Side-chain substitutions in a minibinder against ParM

The site considered here on the chromosome segregation protein ParM poses a problem of mixed chemistry. Its largely helical surface sets leucine, isoleucine, methionine and phenylalanine side chains among lysines and small hydroxyl-bearing residues, so a binder meets oily patches and charged groups within a short distance of each other. Every structure and every effect on binding described here is a computational prediction, and none is a measurement.

Target sequence: MNKKNRLSKNQKDALFILALLESKNKTNPVAVTKVRSMVESTRAGVLDPSNFRKGIHMLASRGLIEVGRYKDLSLAMKLTSLGRHDAAKIYRERTGEQLDIKNTEDEQITIFDNKEGLHHDI

Starting design, a 68-residue minibinder: MESAVEEFRDFLSEDDFEIFLAIIESNPELEEEAEEYAEVLRSIENPEEAREFARAVFSSFLASLLKQ

Modelled complex:
């Protein structure tokens, strides 16, 4: 049961994966299906795509991530500044390391980076 | 040119590989294991077997962090 402050296991795992990518300075949006596949690979069974997507949309509704689309209409997501705080806590709990949030000027609040990933012209 | 773990790049998707690197860099014990597994991966001649091995290593590493 997910209360206002709680994150589901899927949501925590998604935020953690996004934090891992940011620890590698990869702040571009990431395909939602890709993150689901990564989480699914760690579980004994398959993840229901609808349940996972609902969790992602709830993260977005709380302002923790931004959701957009690639050129092929697939969903992509990235951390917001607010979501990065939650992700950093999860990152520290699981790795023992601090997530280096290095750029402050370019990452003010909800800066919309132009999509510079694989499909820049979405 | 970093390390033996680059052997995983050809058998994982770009996003999987970036996550794999992030896990290793954040966890020294897994970094050491990854280098050992890279030697095993390099010895696998069958590409399908190499891909399965690389994905299994990736999944195991990610699972260890997701389970806390």
């Amino acid at each position: 049961m997910n209360k206002k402050n709680r994150l589901s296991k899927n949501q925590k795992d998604a935020l953690f994966i996004l934090a891992l990518l940011e620890s590698k300075n990869k702040t571009n949006p990431v395909a939602v299906t890709k993150v689901r596949s990564m989480v699914e690979s760690t579980r004994a069974g398959v993840l229901d795509p609808s349940n996972f997507r609902k969790g992602i949309h709830m993260l977005a509704s709380r302002g923790l991530i931004e959701v957009g689309r690639y050129k092929d209409l697939s969903l992509a997501m990235k951390l917001t500044s607010l979501g990065r705080h939650d992700a950093a806590k999860i990152y520290r709990e699981r790795t023992g390391e601090q997530l280096d949030i290095k750029n402050t000027e370019d990452e003010q609040i909800t800066i919309f980076d132009n999509k510079e990933g694989l499909h820049h012209d979405i | 040119m970093e390390s033996a773990v680059e052997e995983f790049r050809d058998f994982l998707s770009e996003d999987d590989f970036e996550i794999f690197l992030a896990i290793i860099e954040s966890n020294p014990e897994l970094e050491e294991e990854a280098e050992e597994y890279a030697e095993v991966l390099r010895s696998i001649e069958n590409p399908e077997e190499a891909r399965e091995f690389a994905r299994a290593v990736f999944s195991s590493f990610l699972a260890s962090l997701l389970k806390q």

The starting design faces the target mainly with two helices. Helix 2 lies along the target's Leu20, Leu21, Lys24, Lys26, Lys34 and Met38, while helix 4 meets Asp13, Phe16, Met38, Ser41 and Thr42. All substitutions are in the binder. Each trial is made on, and compared with, the working design, meaning the best design so far.

Trial 1 makes the substitution L66Y, and computed binding goes down. Leu66, in binder helix 4, rests against the target's Asp13, Phe16 and Thr42. With tyrosine there, the complex can no longer be modelled reliably, so no new contacts can be assigned. A rigid ring tipped with a hydroxyl may fit poorly in the space that leucine occupies.

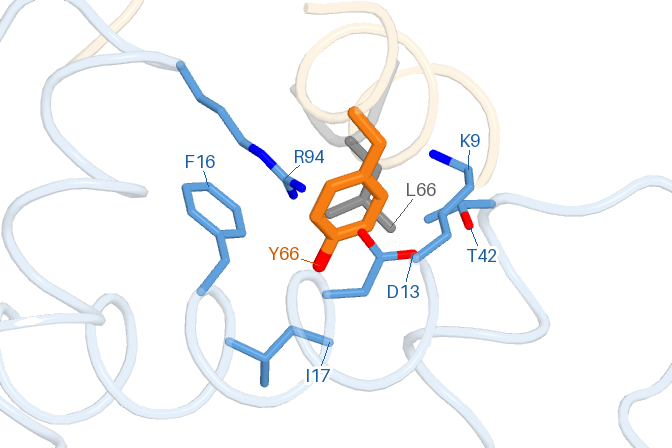
L66Y near the target's Asp13, Phe16 and Thr42, with the old side chain in gray, the new one in orange and target residues in blue. Dashes in these pictures mark polar contacts in a single prediction; the text follows the consensus of the predictions, so the two can differ.

In trial 2, L62W is computed to be unfavorable. Leu62 lies one helical turn from position 66 and touches the target's Met38 and Thr42. The tryptophan variant has no dependable predicted placement on the target. Since both side chains are hydrophobic, the size and shape of the indole are the likelier difficulty.

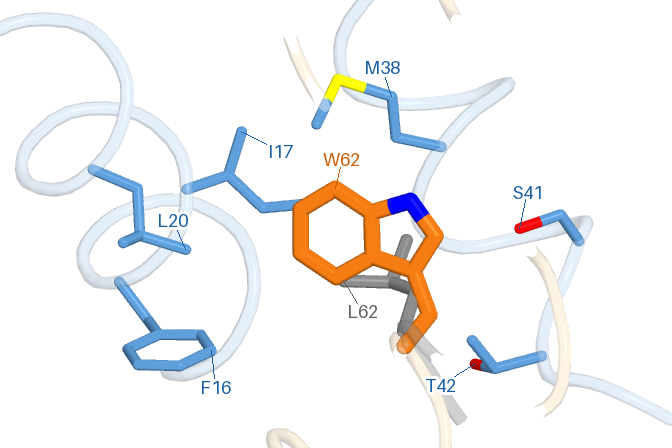
L62W with the target's Phe16, Leu20, Met38 and Thr42.

Trial 3, L66M, gives a large predicted gain. Methionine keeps leucine's contacts with the target's Asp13, Phe16 and Thr42 and also reaches Ile17, while a backbone hydrogen bond forms with the target's Lys9. Its longer, unbranched and flexible chain plausibly follows this surface more closely than leucine or a ring can. Met66 enters the working design.

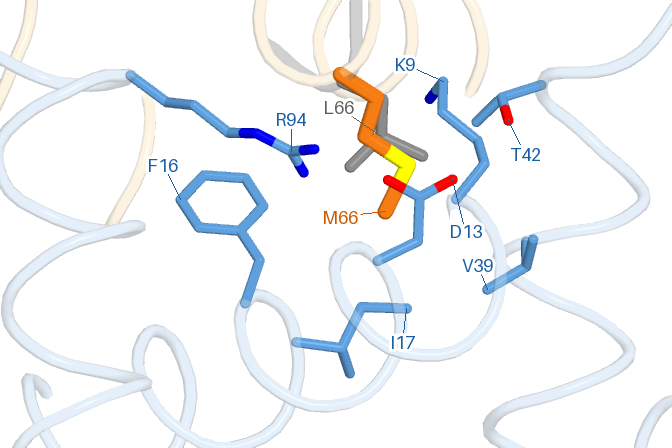
L66M with the target's Lys9, Asp13, Phe16, Ile17 and Thr42.

With I23V in trial 4, the variant scores below the working design. Ile23, in binder helix 2, touches the target's Leu20 in the working design, and valine does so too. The partner is unchanged, but valine is one carbon smaller and may cover less of it.

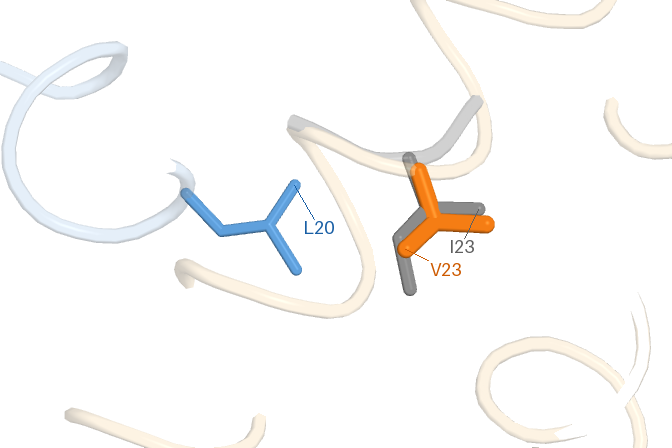
I23V beside the target's Leu20.

Trial 5 introduces S26A, which is expected to make a weaker binder. Ser26, toward the end of binder helix 2, sits against the target's Thr95, and alanine keeps that contact. No hydrogen bond to the target is seen for the lost hydroxyl, so the contacts leave this result unexplained.

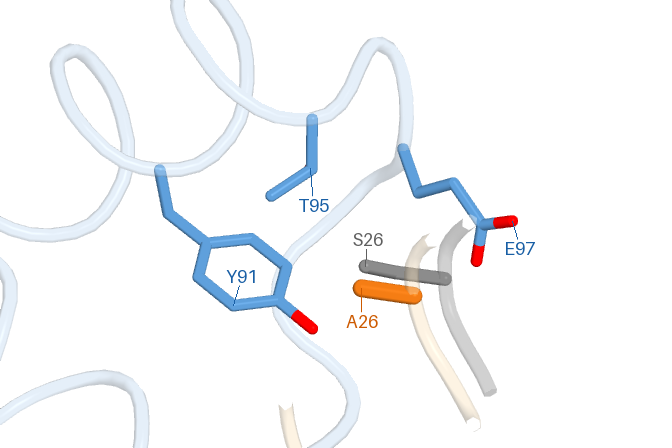
S26A with the target's Tyr91, Thr95 and Glu97.

For L21V, in trial 6, computed binding goes down. The binder's Leu21, in helix 2, lies against the target's Lys24, as does the valine that replaces it. Lysine offers a hydrocarbon stem as well as a charge, and the shorter valine may cover that stem less well. Valine is also less suited to a helix than leucine.

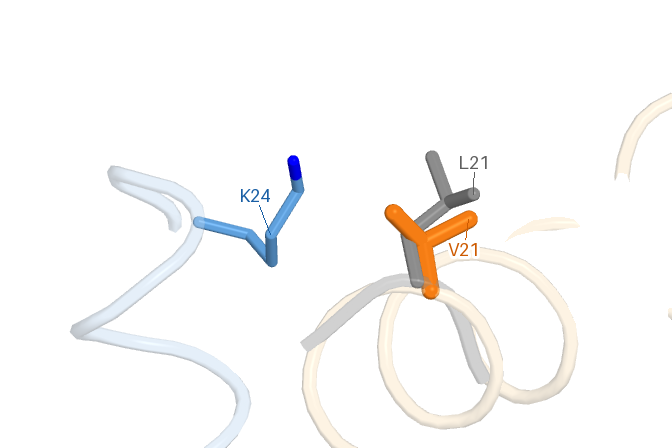
L21V beside the target's Lys24.

Trial 7 combines D15L with E45M, and the pair scores above the working design. Asp15, early in binder helix 2, touches the target's Leu21 and forms a salt bridge with Lys26. Leucine gives up the salt bridge and settles against the target's Lys34 and Met38, suggesting that nonpolar contact can outweigh an ion pair here. Position 45, in a binder loop, has no persistent target contact as either glutamate or methionine. The visible change is therefore at position 15, although neither substitution is tested alone and the gain belongs to the pair. Both are carried forward.

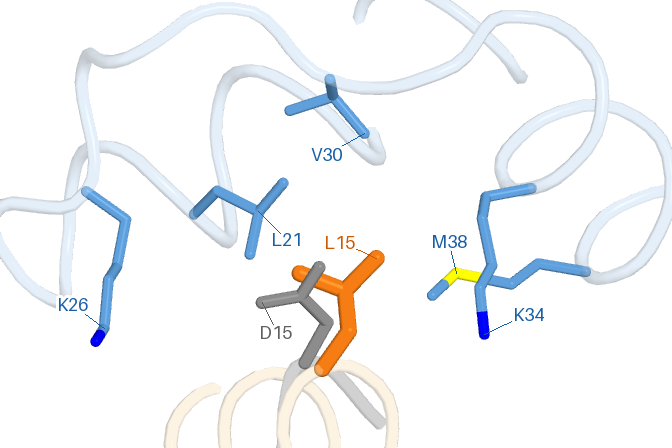
D15L with the target's Leu21, Lys26, Lys34 and Met38.

In trial 8, I19N brings a large predicted loss. Ile19, in binder helix 2, nestles among the target's Leu20, Leu21 and Met38, and with asparagine the binding arrangement becomes uncertain. An amide in such nonpolar surroundings would probably shed water without finding hydrogen-bond partners to replace it.

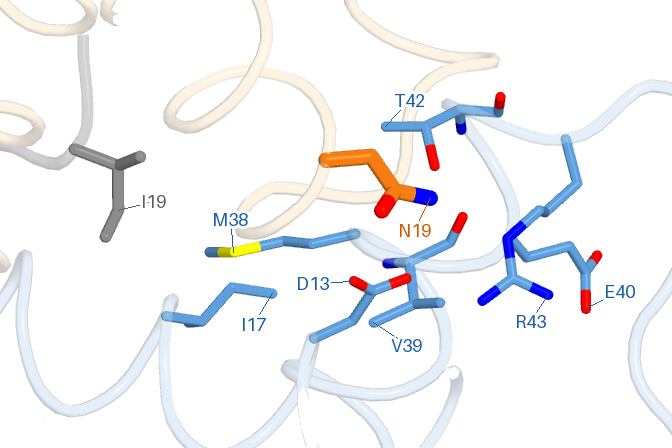
The I19N variant laid onto the earlier design's pose, with the target's Ile17, Met38 and Thr42 among the residues drawn.

Trial 9, L15Y, scores far below the working design. The binder's Leu15 lies against the target's Lys34 and Met38, whereas tyrosine leaves both and touches Leu21 instead. The ring appears unable to take leucine's place, and its new contact does not seem to compensate.

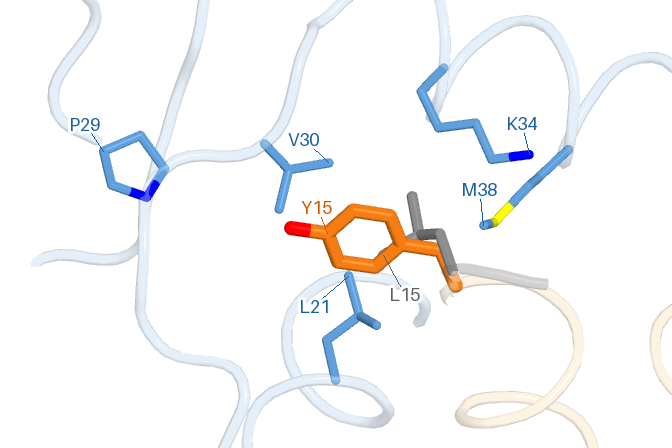
L15Y with the target's Leu21, Lys34 and Met38.

Computed binding drops sharply with I23N in trial 10. Where isoleucine rests on the target's Leu20, asparagine only grazes it. The loss is greater than with valine, which suggests that nonpolar character matters more at this position than a small difference in size.

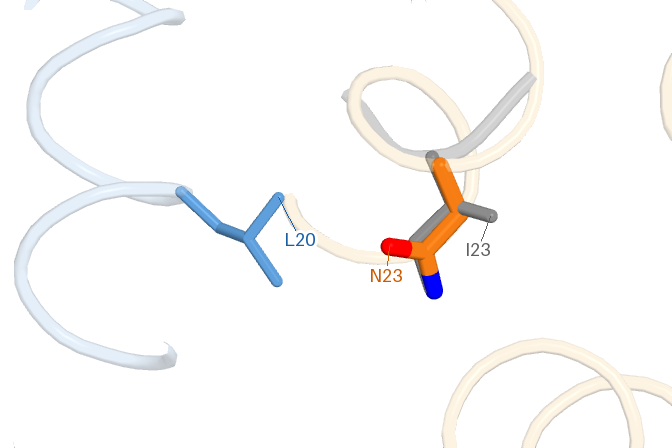
I23N beside the target's Leu20.

Trial 11 tests L15S, which is computed to be strongly unfavorable. Leucine's contacts with the target's Lys34 and Met38 give way to faint brushes with those residues and Leu21. Serine is probably too short and polar to cover this patch, and it lacks the charge with which the original aspartate pairs with Lys26.

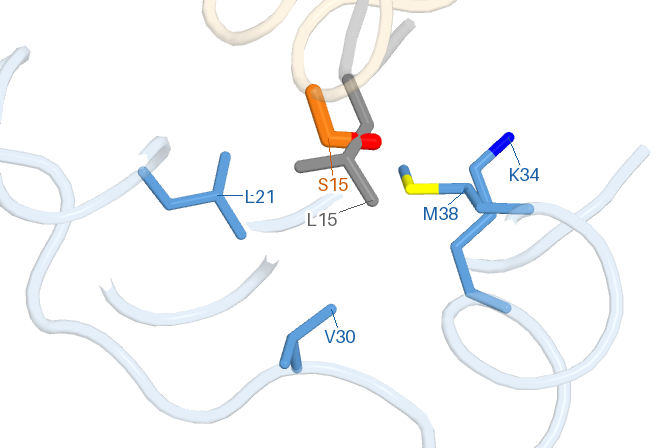
L15S with the target's Leu21, Val30, Lys34 and Met38.

Trial 12 pairs A63G with M66L, for a predicted loss. Removing the methyl group of Ala63, in binder helix 4, leaves little contact with the target's Thr42, and glycine also tends to loosen helices. Leu66 still meets the target's Asp13, Phe16 and Thr42 but no longer reaches Ile17. The backbone hydrogen bond to Lys9 survives, so it does not require methionine. The result agrees with trial 3, but the separate cost of glycine cannot be determined.

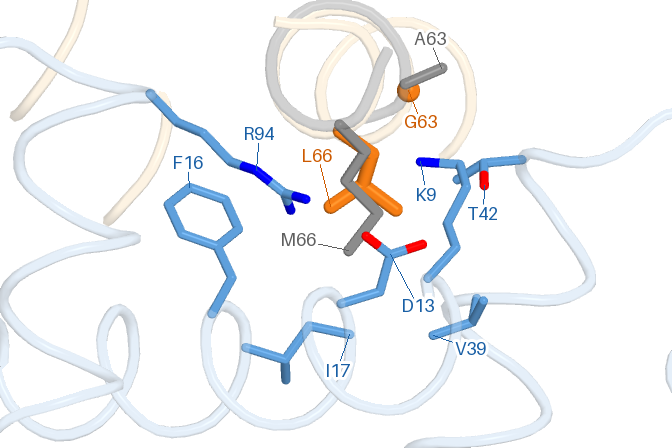
M66L and A63G with the target's Lys9, Asp13, Phe16, Ile17 and Thr42.

In trial 13, I23L leaves computed binding essentially unchanged. Leucine touches the target's Leu20 just as isoleucine does. Taken with the valine and asparagine variants, this suggests that the position needs enough hydrocarbon bulk but is tolerant about where the chain branches. The working design keeps Ile23.

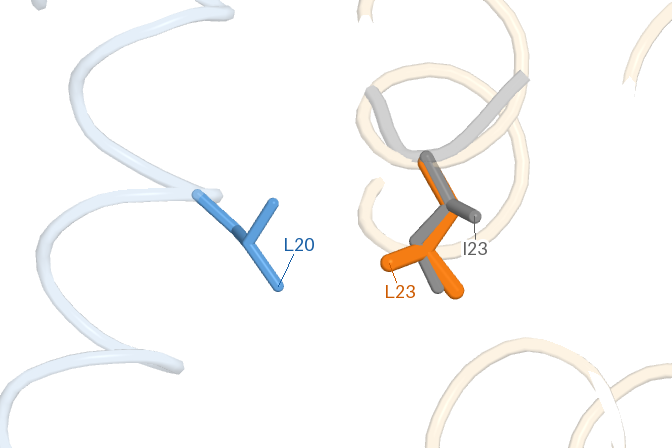
I23L beside the target's Leu20.

Trial 14 makes L15I and L62I together, and the variant is expected to be a much weaker binder. Ile15 retains the target's Lys34 and Ile62 retains Thr42, but both lose the contact with Met38 that the leucines make. Moving the branch closer to the backbone preserves volume while changing shape, and may pull each side chain away from that methionine. How the loss divides between the two is unknown.

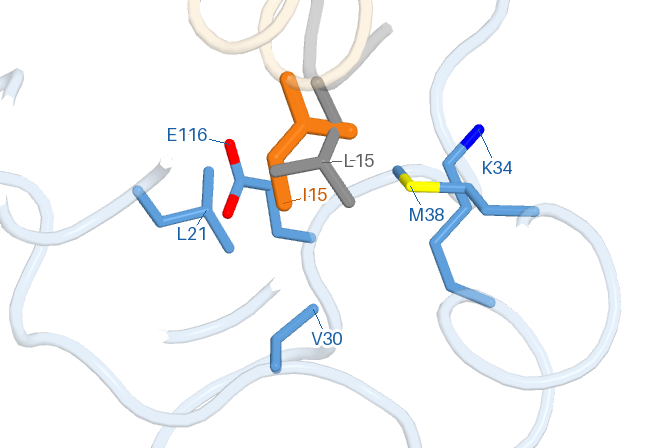
L15I with the target's Leu21, Val30, Lys34 and Met38.

A22V, in trial 15, is computed to be unfavorable. Ala22, in binder helix 2, fits against the target's Leu20 and Lys24. Valine touches the same residues, but the neighboring binder residue Ile23 loses its contact with Leu20. The extra bulk may act as a wedge that holds this part of the helix off the target.

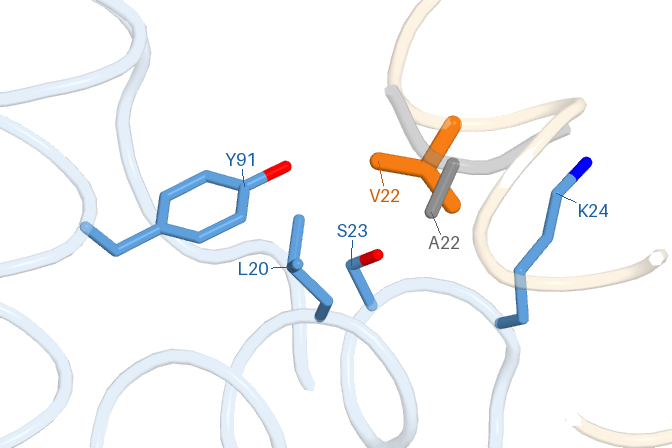
A22V with the target's Leu20, Ser23, Lys24 and Tyr91.

With M66H in trial 16, computed binding goes down steeply. Met66 spans the target's Asp13, Phe16, Ile17 and Thr42, with a backbone hydrogen bond to Lys9, whereas the histidine variant yields no trustworthy model of the complex. As with tyrosine, a rigid ring bearing polar atoms seems a poor match for a place that accepts a flexible nonpolar chain.

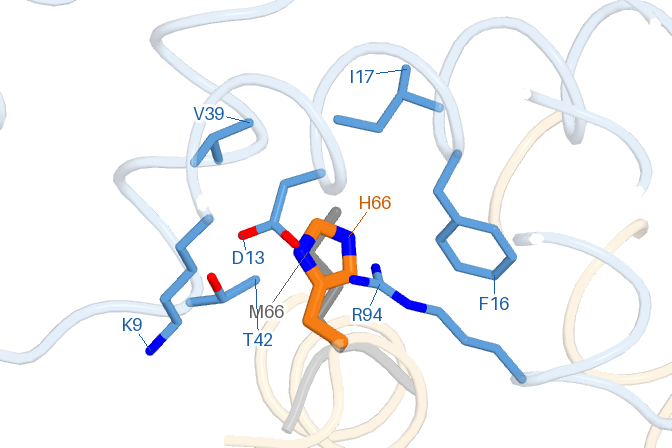
M66H with the target's Lys9, Asp13, Phe16, Ile17 and Thr42.

Trial 17, I19V, produces a predicted gain. Valine keeps isoleucine's contacts with the target's Leu21 and Met38 and gives up the one with Leu20. A lost contact does not itself explain an improvement, but the smaller side chain may let the helix sit more comfortably while remaining nonpolar, unlike asparagine. Val19 joins the working design.

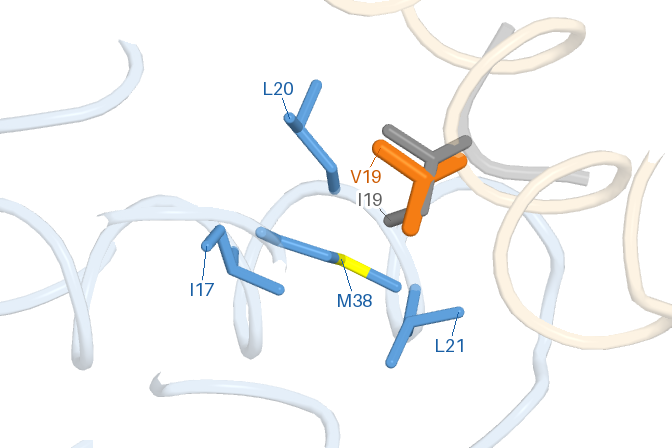
I19V with the target's Ile17, Leu20, Leu21 and Met38.

In trial 18, I24L scores about level with the working design. Although position 24 belongs to binder helix 2, neither isoleucine nor leucine makes lasting contact with the target there. Little effect is consistent with a conservative exchange away from the interface, and Ile24 stays.

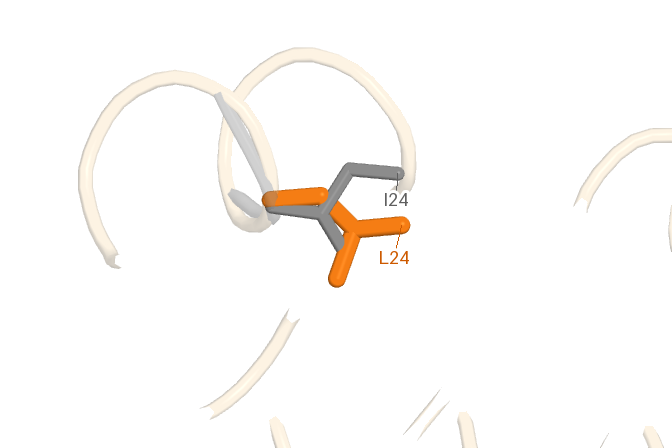
I24L, with no target residue close enough to be drawn.

Trial 19 introduces L62N, and the predicted loss is large. Leu62 covers the target's Met38 and Thr42, while the asparagine variant cannot be placed on the target with any certainty. Asparagine resembles leucine in outline but is polar, so the position probably needs hydrophobic character as well as the suitable shape implied by trial 2. The substitution is not kept.

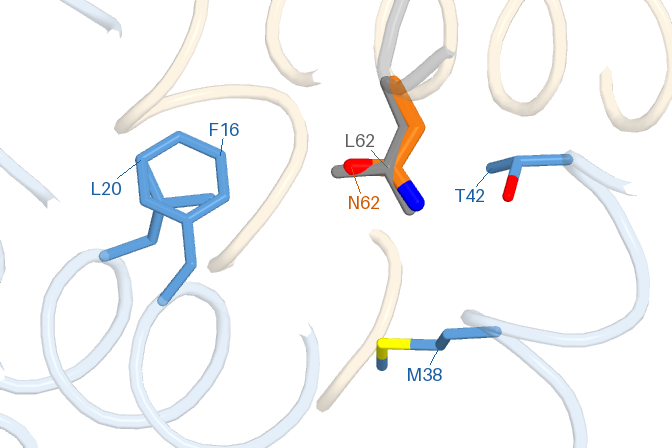
The L62N variant laid onto the earlier design's pose, with the target's Phe16, Leu20, Met38 and Thr42.

The best design overall is the one from trial 17, which carries D15L, I19V, E45M and L66M. Its computed binding is far above that of the starting design, and its interface is predicted with confidence.

Final design: MESAVEEFRDFLSELDFEVFLAIIESNPELEEEAEEYAEVLRSIMNPEEAREFARAVFSSFLASLMKQ

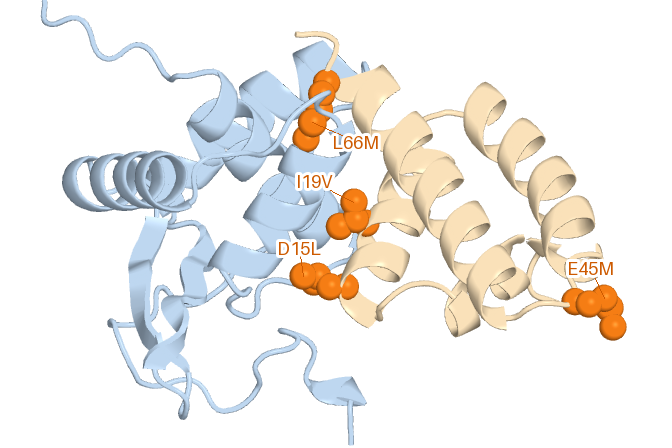
The whole final complex, with the target in pale blue, the binder in pale orange and the side chains that differ from the start as orange spheres.

The predictions favor a binder that covers this site with closely fitted aliphatic side chains. The target's Met38 is central, touched in the final model by the binder's Leu15, Val19, Phe58 and Leu62. Leucine is the favored residue among those tried at binder positions 15 and 62, and valine at 19, where it also meets the target's Leu21. At binder position 66 the preference is for methionine, which in the final model reaches the target's Asp13, Phe16, Ile17, Thr42 and Arg94, although the earlier hydrogen bond to Lys9 no longer appears.

Around the target's Leu20 and Lys24, the predictions favor leucine at binder position 21, a small alanine at 22, and isoleucine or leucine at 23. Serine is preferred to alanine at 26, for reasons that remain unclear. The binder's Glu25 keeps a salt bridge with the target's Lys24, but its value is untested. The changes to avoid, on these predictions, are rings at positions 15, 62 and 66, small neutral polar side chains at 15, 19, 23 and 62, valine at 21, 22 or 23, and isoleucine at 15 and 62 together, which gives up contact with the target's Met38.